Antibody recognition of UPF0122 protein LCK_01291

The antibody Fv considered here covers a surface of helices and connecting loops on the UPF0122 protein LCK_01291 from Lactobacillaceae. A helix rich in glutamate leads into a loop bearing leucine and valine, and the next helix presents a mixture of acidic, basic and neutral side chains.

Target sequence: MNFEEKNRINGLFGFYGELLTTKQQDYLRYYFEDDYSIVEIAEAELVSRQAVSDNIKRGIDQLVKYEHVLHLQRNFEARSAIEKQVQAYIDLHYRDDETLKQLVSQLLAHEIED

Starting antibody: VH: QVQLVQSGAEVKKPGASVKVSCKASGYSFGVRSINWVRQAPGQGLEWMGWIFLNTGRTDYAQKVQGRVTMTADTSTSTAYMDLRSLRSDDTAVYYCARAIISDDGKLSLVWGQGTTVTVSS VL: DIVMTQTPLSLSVTPGQPASISCKSSQSLVDDDGDNYLYWYLQKPGQPPQLLIYEASNRASGVPDRFSGSGSGTDFTLKISRVEAEDVGIYYCMQEFERPWTFGQGTKVEIK

Co-folded model of the target and the binder:
Amino acid sequence: MNFEEKNRINGLFGFYGELLTTKQQDYLRYYFEDDYSIVEIAEAELVSRQAVSDNIKRGIDQLVKYEHVLHLQRNFEARSAIEKQVQAYIDLHYRDDETLKQLVSQLLAHEIED
Amino acid sequence: QVQLVQSGAEVKKPGASVKVSCKASGYSFGVRSINWVRQAPGQGLEWMGWIFLNTGRTDYAQKVQGRVTMTADTSTSTAYMDLRSLRSDDTAVYYCARAIISDDGKLSLVWGQGTTVTVSS
Amino acid sequence: DIVMTQTPLSLSVTPGQPASISCKSSQSLVDDDGDNYLYWYLQKPGQPPQLLIYEASNRASGVPDRFSGSGSGTDFTLKISRVEAEDVGIYYCMQEFERPWTFGQGTKVEIK
Repeated sequence: MNFEEKNRINGLFGFYGELLTTKQQDYLRYYFEDDYSIVEIAEAELVSRQAVSDNIKRGIDQLVKYEHVLHLQRNFEARSAIEKQVQAYIDLHYRDDETLKQLVSQLLAHEIED
Repeated sequence: QVQLVQSGAEVKKPGASVKVSCKASGYSFGVRSINWVRQAPGQGLEWMGWIFLNTGRTDYAQKVQGRVTMTADTSTSTAYMDLRSLRSDDTAVYYCARAIISDDGKLSLVWGQGTTVTVSS
Repeated sequence: DIVMTQTPLSLSVTPGQPASISCKSSQSLVDDDGDNYLYWYLQKPGQPPQLLIYEASNRASGVPDRFSGSGSGTDFTLKISRVEAEDVGIYYCMQEFERPWTFGQGTKVEIK
């Protein structure tokens, strides 16, 4: 799995990870967040390498399936792009409008919190 | 060849604490996790918890949650299990164990020799 | 916690004869990939336990082929095709499906 693919799966885990089984969540965290190898996870969890590999693959497939249906990552990215354009437009045309800047700042802070 | 060598037997009074050590030898400390299992006299095996050595991440059986702390010192290749507020039903042999994936891909376990802890008033 | 129940609790076997031990779990140990998180251990007198079978049917490294595991879901069996004197001890099943990992009460195997 290449770096770009790992980053994509990590992003999906951020949106959907809580929907996975506890074992799937643990193995995905070990593999993607903690950078443990399949063998290291297998030894830690007292399971075969194949069982670890199967669990990770199923977890990834579930994350991809959730995004295909729910599009939370896609929608977040699209909204963030528009918010950047709004911020740039305000900075260019409404630089002295502190109320507008404050309202947009509050909107952006709400999105980051989520 | 990997070996796990545990500290010697302990006799304790109720309310005291015990700290059992588990030292890996034979090869470099490549162990990523240590499990702790105990066995009361004439009884079966009871899993107590697990520690992931690189991160210090632990998970404890609910029965001992709040009384047990598992730690590791990677510089000495030693894992520790500290059990506090001892009760007479904590009398047991305490084992540490790790898994190994052999060259043929098969799972095996290495166990320490066990540490007898006796809690009596 | 998942409760593991072994039968029989004690077994006397004539050398060279087969032995069979049953293990039942209070809930399914199979995941969506069909992997069964059931383990068999042998504890010989005065020794720590040793792993015999992992994931229901796989022999651990160095375990003779007279040992075999089978079963799925909630019902599992350990078979010894020909019991030898060195097989004496207490056999435990264990689940690793969810924490806390729990053991059966044990089956003592002895030679007649």

All structures and binding effects described here are computational estimates that only experiment could confirm. Numbering is sequential along each chain. Antibody residues are marked heavy-chain or light-chain, and unmarked residues belong to the target. Each trial modifies the baseline, the best design so far, and is compared with it.

The first trial substitutes A to R at heavy-chain position 99, in CDR-H3, where alanine rests against the target's E43 and L46. Binding-wise, the variant is predicted to be impaired. No reliable bound arrangement emerges. Although arginine could complement E43 in charge, the space is probably too small for it.

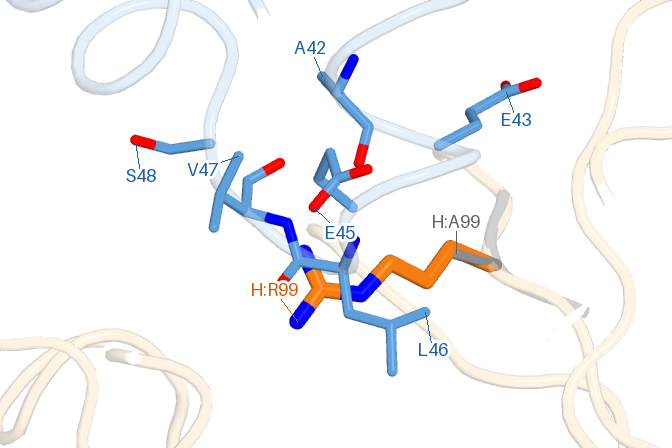
A to R at heavy-chain position 99, overlaid on the baseline pose near E43 and L46, with the old side chain gray, the new one orange and target residues blue. Dashes in these pictures mark polar contacts in a single prediction; a bond that most other predictions lack is treated as absent in the text.

The second trial makes L to Y at heavy-chain position 107, another CDR-H3 contact with L46. According to the prediction, the variant binds the target worse than the baseline. Its placement on the target is uncertain, but a larger, more polar ring may fit poorly where two leucines met.

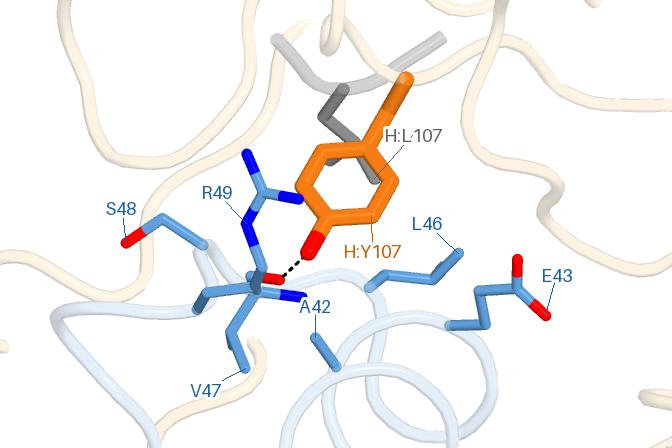
L to Y at heavy-chain position 107, with target L46 and V47.

In CDR-L3, light-chain R99 forms salt bridges with D26 and E45. If R to Y at light-chain position 99 is introduced, the computed verdict for binding is impairment. The complex becomes poorly defined, plausibly because neutral tyrosine cannot balance two carboxylates.

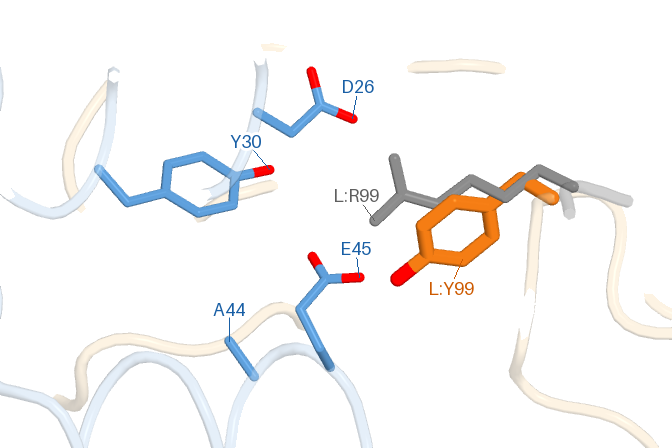
R to Y at light-chain position 99, overlaid on the baseline pose near target D26 and E45.

The fourth trial makes I to K at heavy-chain position 101. This CDR-H3 isoleucine lies against V39, A42 and E43, and its backbone hydrogen-bonds to E43. The substitution is expected to yield a looser binder, and no dependable pose is found. Despite the acid nearby, the site seems to call for nonpolar packing, and burying a charge is costly.

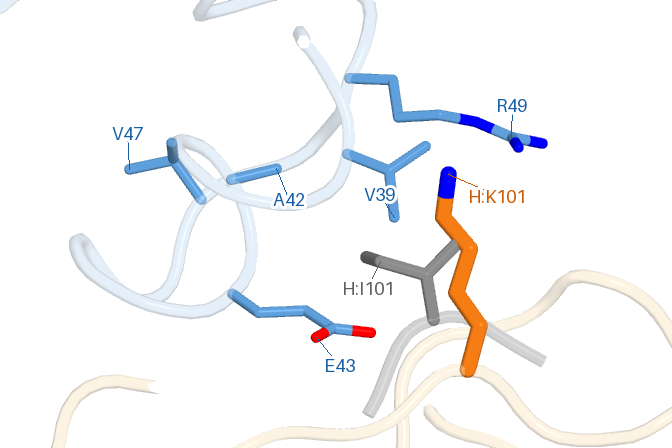
I to K at heavy-chain position 101, overlaid on the baseline pose near target V39, A42 and E43.

The fifth trial pairs L to Y at heavy-chain position 107, beside L46, with Y to V at light-chain position 37, whose CDR-L1 ring contacts K23 and V47. Under this variant, the modelled interaction is disfavoured, and the binding geometry is unresolved. The heavy-chain substitution is unfavourable alone, so the valine's effect cannot be judged. The starting design remains the baseline.

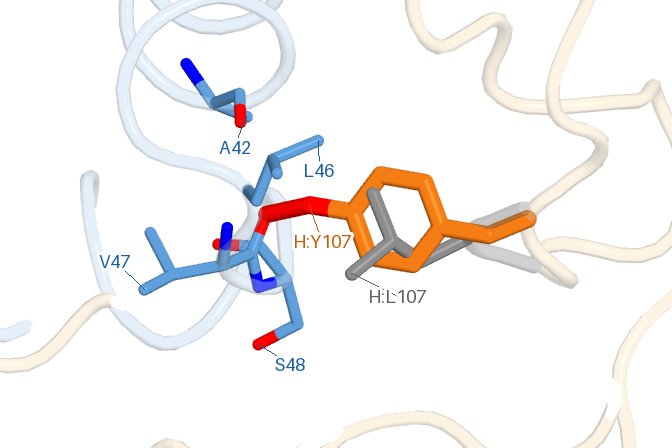
L to Y at heavy-chain position 107 in the paired variant, with target L46 and V47.

The sixth trial makes V to K at heavy-chain position 31, in CDR-H1, where valine has no lasting target contact. Predicted engagement of the target intensifies greatly, and the variant becomes the baseline. Lysine lies against Y36 and forms a salt bridge with E40. Heavy-chain R32 also gains a bridge to E43, while light-chain D32 loses its bridge to R58. A long, positive side chain probably reaches an acidic surface that valine cannot use.

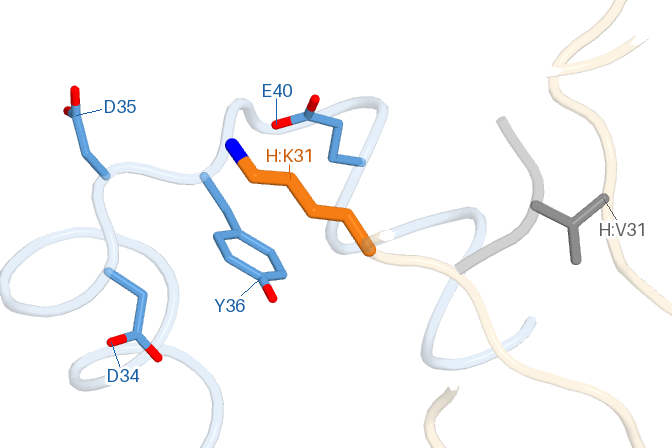
V to K at heavy-chain position 31, with the earlier antibody overlaid on the new pose near target Y36 and E40.

The seventh trial combines K to I at heavy-chain position 31, the contact with Y36 and E40, and L to I at heavy-chain position 109, which touches L46 from CDR-H3. In predicted binding, the variant is impaired, and the baseline stands. Heavy-chain I109 still meets L46, but heavy-chain I31 finds no steady partner, and heavy-chain R32 shifts its bridge from E43 to E40. Loss of the lysine is the likelier cause, though the trial does not isolate it.

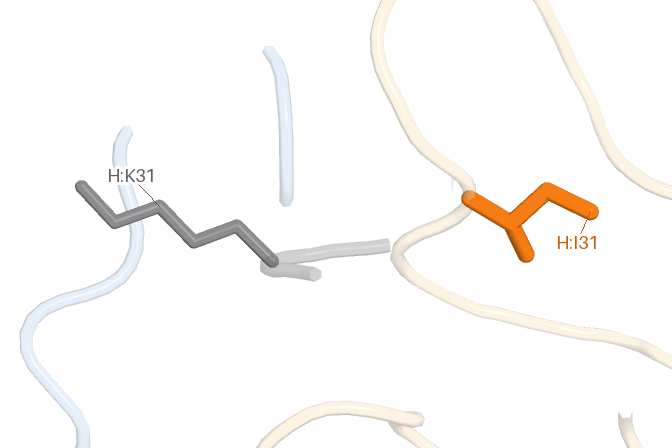
K to I at heavy-chain position 31, with the earlier antibody overlaid on the new pose.

The eighth trial makes D to N at light-chain position 33. This CDR-L1 aspartate touches D54 and R58, forming a salt bridge with the latter. According to the prediction, the variant binds better than the baseline, and it is carried forward. Asparagine stays against D54 and hydrogen-bonds to R58. Removing a negative charge beside D54 may be worth more than the bridge given up.

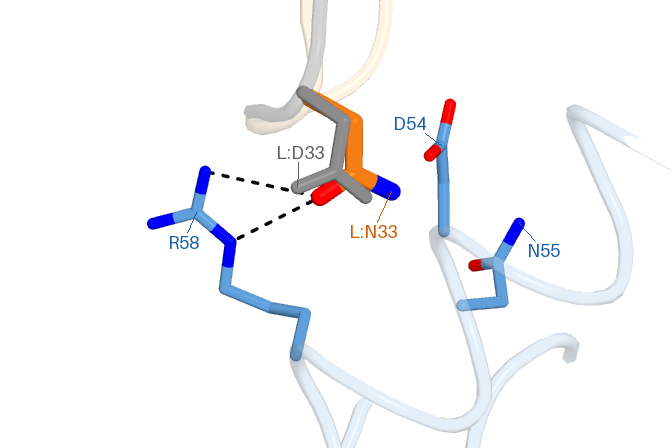
D to N at light-chain position 33, with target D54, N55 and R58.

Next door, light-chain D32 hydrogen-bonds to R58 through its backbone. If D to E at light-chain position 32 is introduced, the computed verdict is essentially no change, so aspartate stays. Glutamate keeps that bond and adds a salt bridge with R58. An exposed ion pair may barely repay the cost of displacing water and ordering a longer side chain.

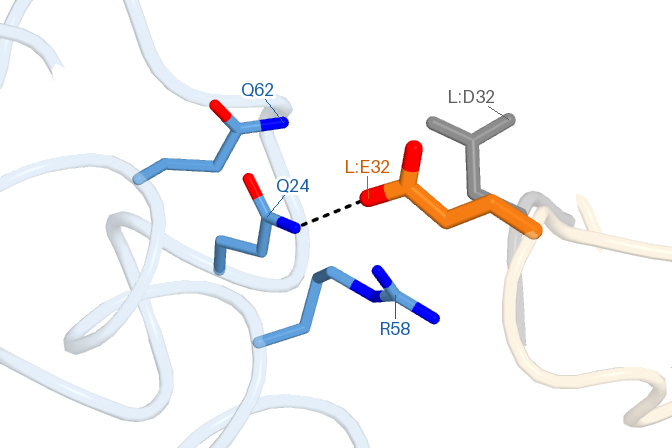
D to E at light-chain position 32, with target Q24, R58 and Q62.

The tenth trial makes N to S at light-chain position 33, replacing the amide that contacts D54 and R58. This yields a binder predicted to be about equivalent to the baseline, which is retained. Serine touches D54 without bonding to R58, while light-chain D32 regains its bridge to R58. The similar showing of two neutral residues suggests that shedding aspartate's charge is what matters here.

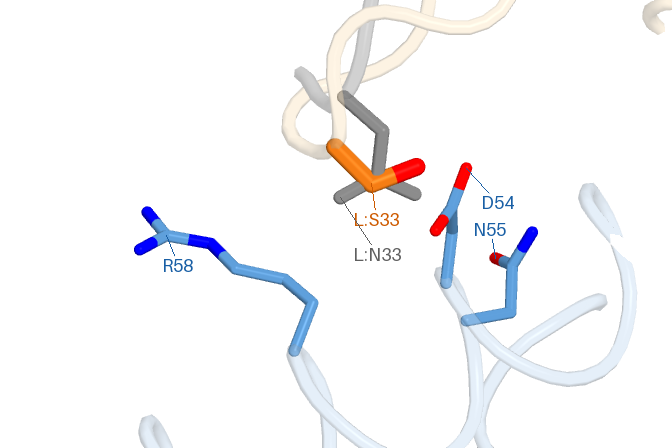
N to S at light-chain position 33, with target D54, N55 and R58.

The eleventh trial joins G to D at heavy-chain position 105 with L to W at heavy-chain position 107. In CDR-H3, the glycine grazes R49 and the leucine rests on L46 and V47. Under this variant, the modelled interaction is strongly disfavoured, and neither substitution is kept. Yet aspartate forms a salt bridge with R49, and tryptophan retains both contacts and hydrogen-bonds to the V47 backbone. These contacts do not explain the result, although heavy-chain I101 loses touch with A42, hinting at a distorted loop.

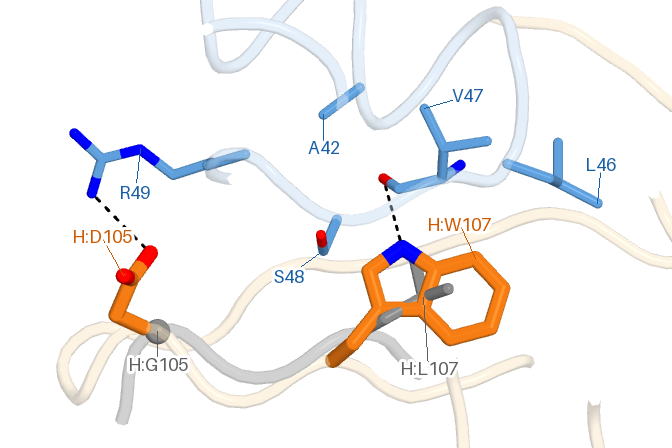
G to D at heavy-chain position 105 and L to W at heavy-chain position 107, with target L46, V47 and R49.

The twelfth trial makes K to Y at heavy-chain position 31, where lysine meets Y36 and E40. Predicted engagement wanes, so lysine stays. Like valine and isoleucine, tyrosine makes no stable contact, which supports a need for positive charge as well as reach.

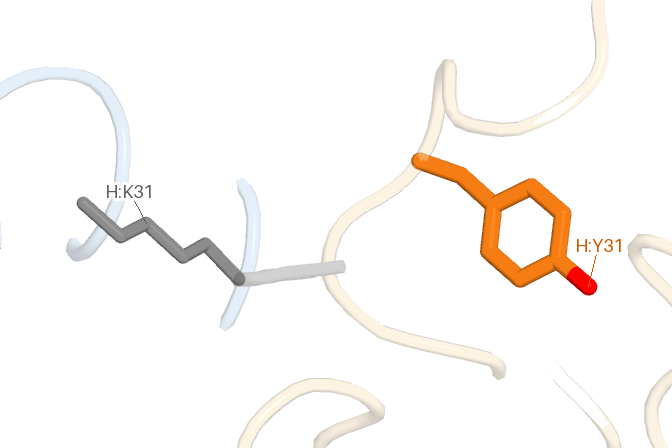
K to Y at heavy-chain position 31, with the earlier antibody overlaid on the new pose.

The thirteenth trial combines F to L at heavy-chain position 52 with D to Y at light-chain position 35. The CDR-H2 phenylalanine contacts Y30, Y36 and A44, while the CDR-L1 aspartate touches A51 near the like charge of D54. Binding-wise, the variant is predicted to be improved, and it becomes the baseline. Leucine keeps only the Y30 contact. Tyrosine spreads over Q50, A51 and D54, hydrogen-bonding to D54 and the Q50 backbone, and light-chain D31 gains a bond to N55. Relief of repulsion is again plausible, but neither substitution can be credited alone.

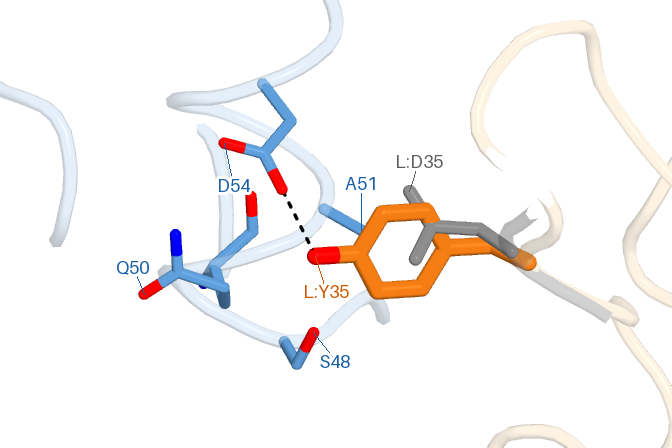
D to Y at light-chain position 35, with target Q50, A51 and D54.

The fourteenth trial makes G to S at heavy-chain position 105, at the fringe of R49. According to the prediction, the variant binds much as the baseline does, and glycine stays. Serine hydrogen-bonds to R49, perhaps merely replacing a bond to water.

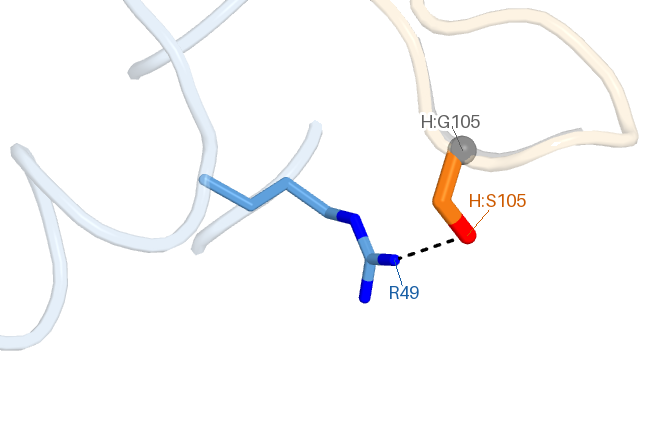
G to S at heavy-chain position 105, with target R49.

Light-chain D32 now only brushes T21, Q24 and R58, whereas light-chain Y35 covers Q50, A51 and D54. If D to P at light-chain position 32 and Y to T at light-chain position 35 are introduced, the computed verdict is little change, and the baseline stands. Proline settles against T21 and R58, while threonine scarcely reaches A51. Either the proline offsets a loss, or the tyrosine's contacts matter less than the absence of aspartate.

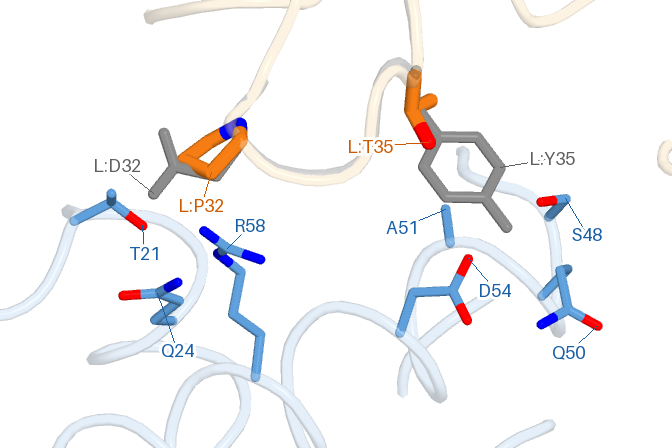
D to P at light-chain position 32 and Y to T at light-chain position 35, with target T21, A51, D54 and R58.

The sixteenth trial pairs N to I at heavy-chain position 54 with E to S at light-chain position 55. The CDR-H2 asparagine hydrogen-bonds to Y36, and the CDR-L2 glutamate to both the side chain and backbone of S48. The pair is expected to yield a looser binder and is set aside. Both new residues only skim those partners, and heavy-chain R32 loses a bridge to E40. The missing polar bonds probably account for the decline, in unknown shares.

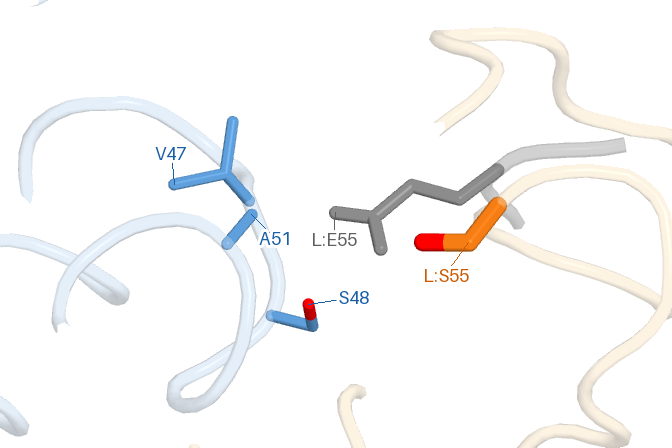
E to S at light-chain position 55, with target V47, S48 and A51.

The seventeenth trial makes E to T at light-chain position 96. This CDR-L3 glutamate holds K23 by a salt bridge and a backbone hydrogen bond, but lies near E45. Predicted engagement persists almost unchanged, and glutamate stays. Threonine keeps the backbone bond, so the lost attraction and the relieved repulsion may roughly cancel.

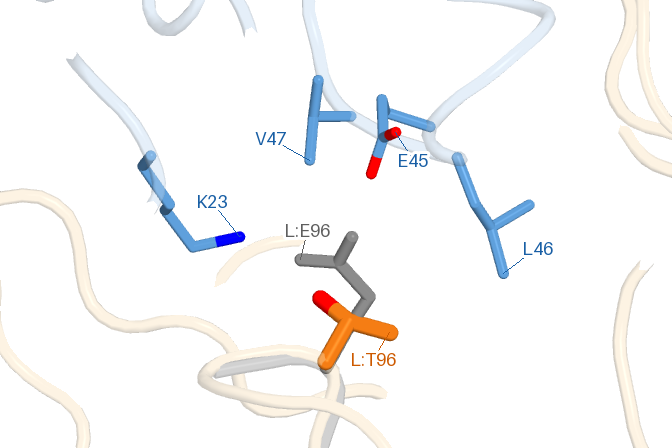
E to T at light-chain position 96, with target K23 and E45.

The best design overall is that of the thirteenth trial, predicted to bind far better than the start. Its heavy chain carries V to K at position 31 and F to L at position 52, and its light chain carries D to N at position 33 and D to Y at position 35.

Final antibody: VH: QVQLVQSGAEVKKPGASVKVSCKASGYSFGKRSINWVRQAPGQGLEWMGWILLNTGRTDYAQKVQGRVTMTADTSTSTAYMDLRSLRSDDTAVYYCARAIISDDGKLSLVWGQGTTVTVSS VL: DIVMTQTPLSLSVTPGQPASISCKSSQSLVDDNGYNYLYWYLQKPGQPPQLLIYEASNRASGVPDRFSGSGSGTDFTLKISRVEAEDVGIYYCMQEFERPWTFGQGTKVEIK

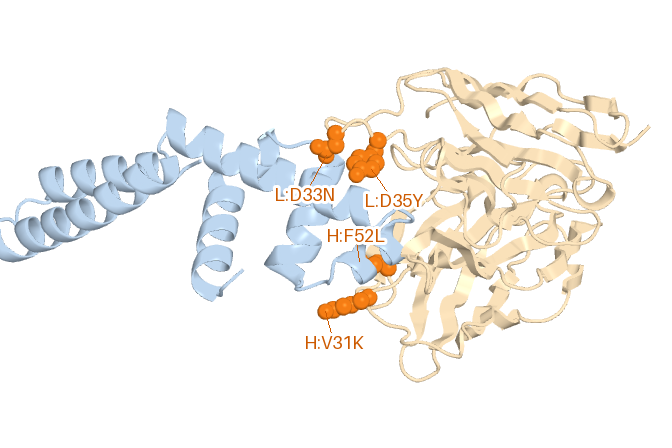
The final complex, with the target pale blue, the antibody pale orange and side chains that differ from the start as orange spheres.

Against this target, the predictions favour positive side chains facing the glutamate-rich helix: lysine at heavy-chain position 31 for E40, alongside heavy-chain R32, and arginine at light-chain position 99 for E45. Around A42, L46 and V47 they favour closely fitting aliphatic residues, namely heavy-chain A99, I101 and L107, where added charge or bulk is best avoided. Near D54 they lean toward neutral residues over aspartate at light-chain position 33 and, less certainly, light-chain position 35. The hydrogen bonds from light-chain E55 to S48 and heavy-chain N54 to Y36 appear worth preserving, at least jointly. Extra polar bonds to R49 or R58 bring little predicted benefit, so a new contact is not in itself a reason to keep a substitution.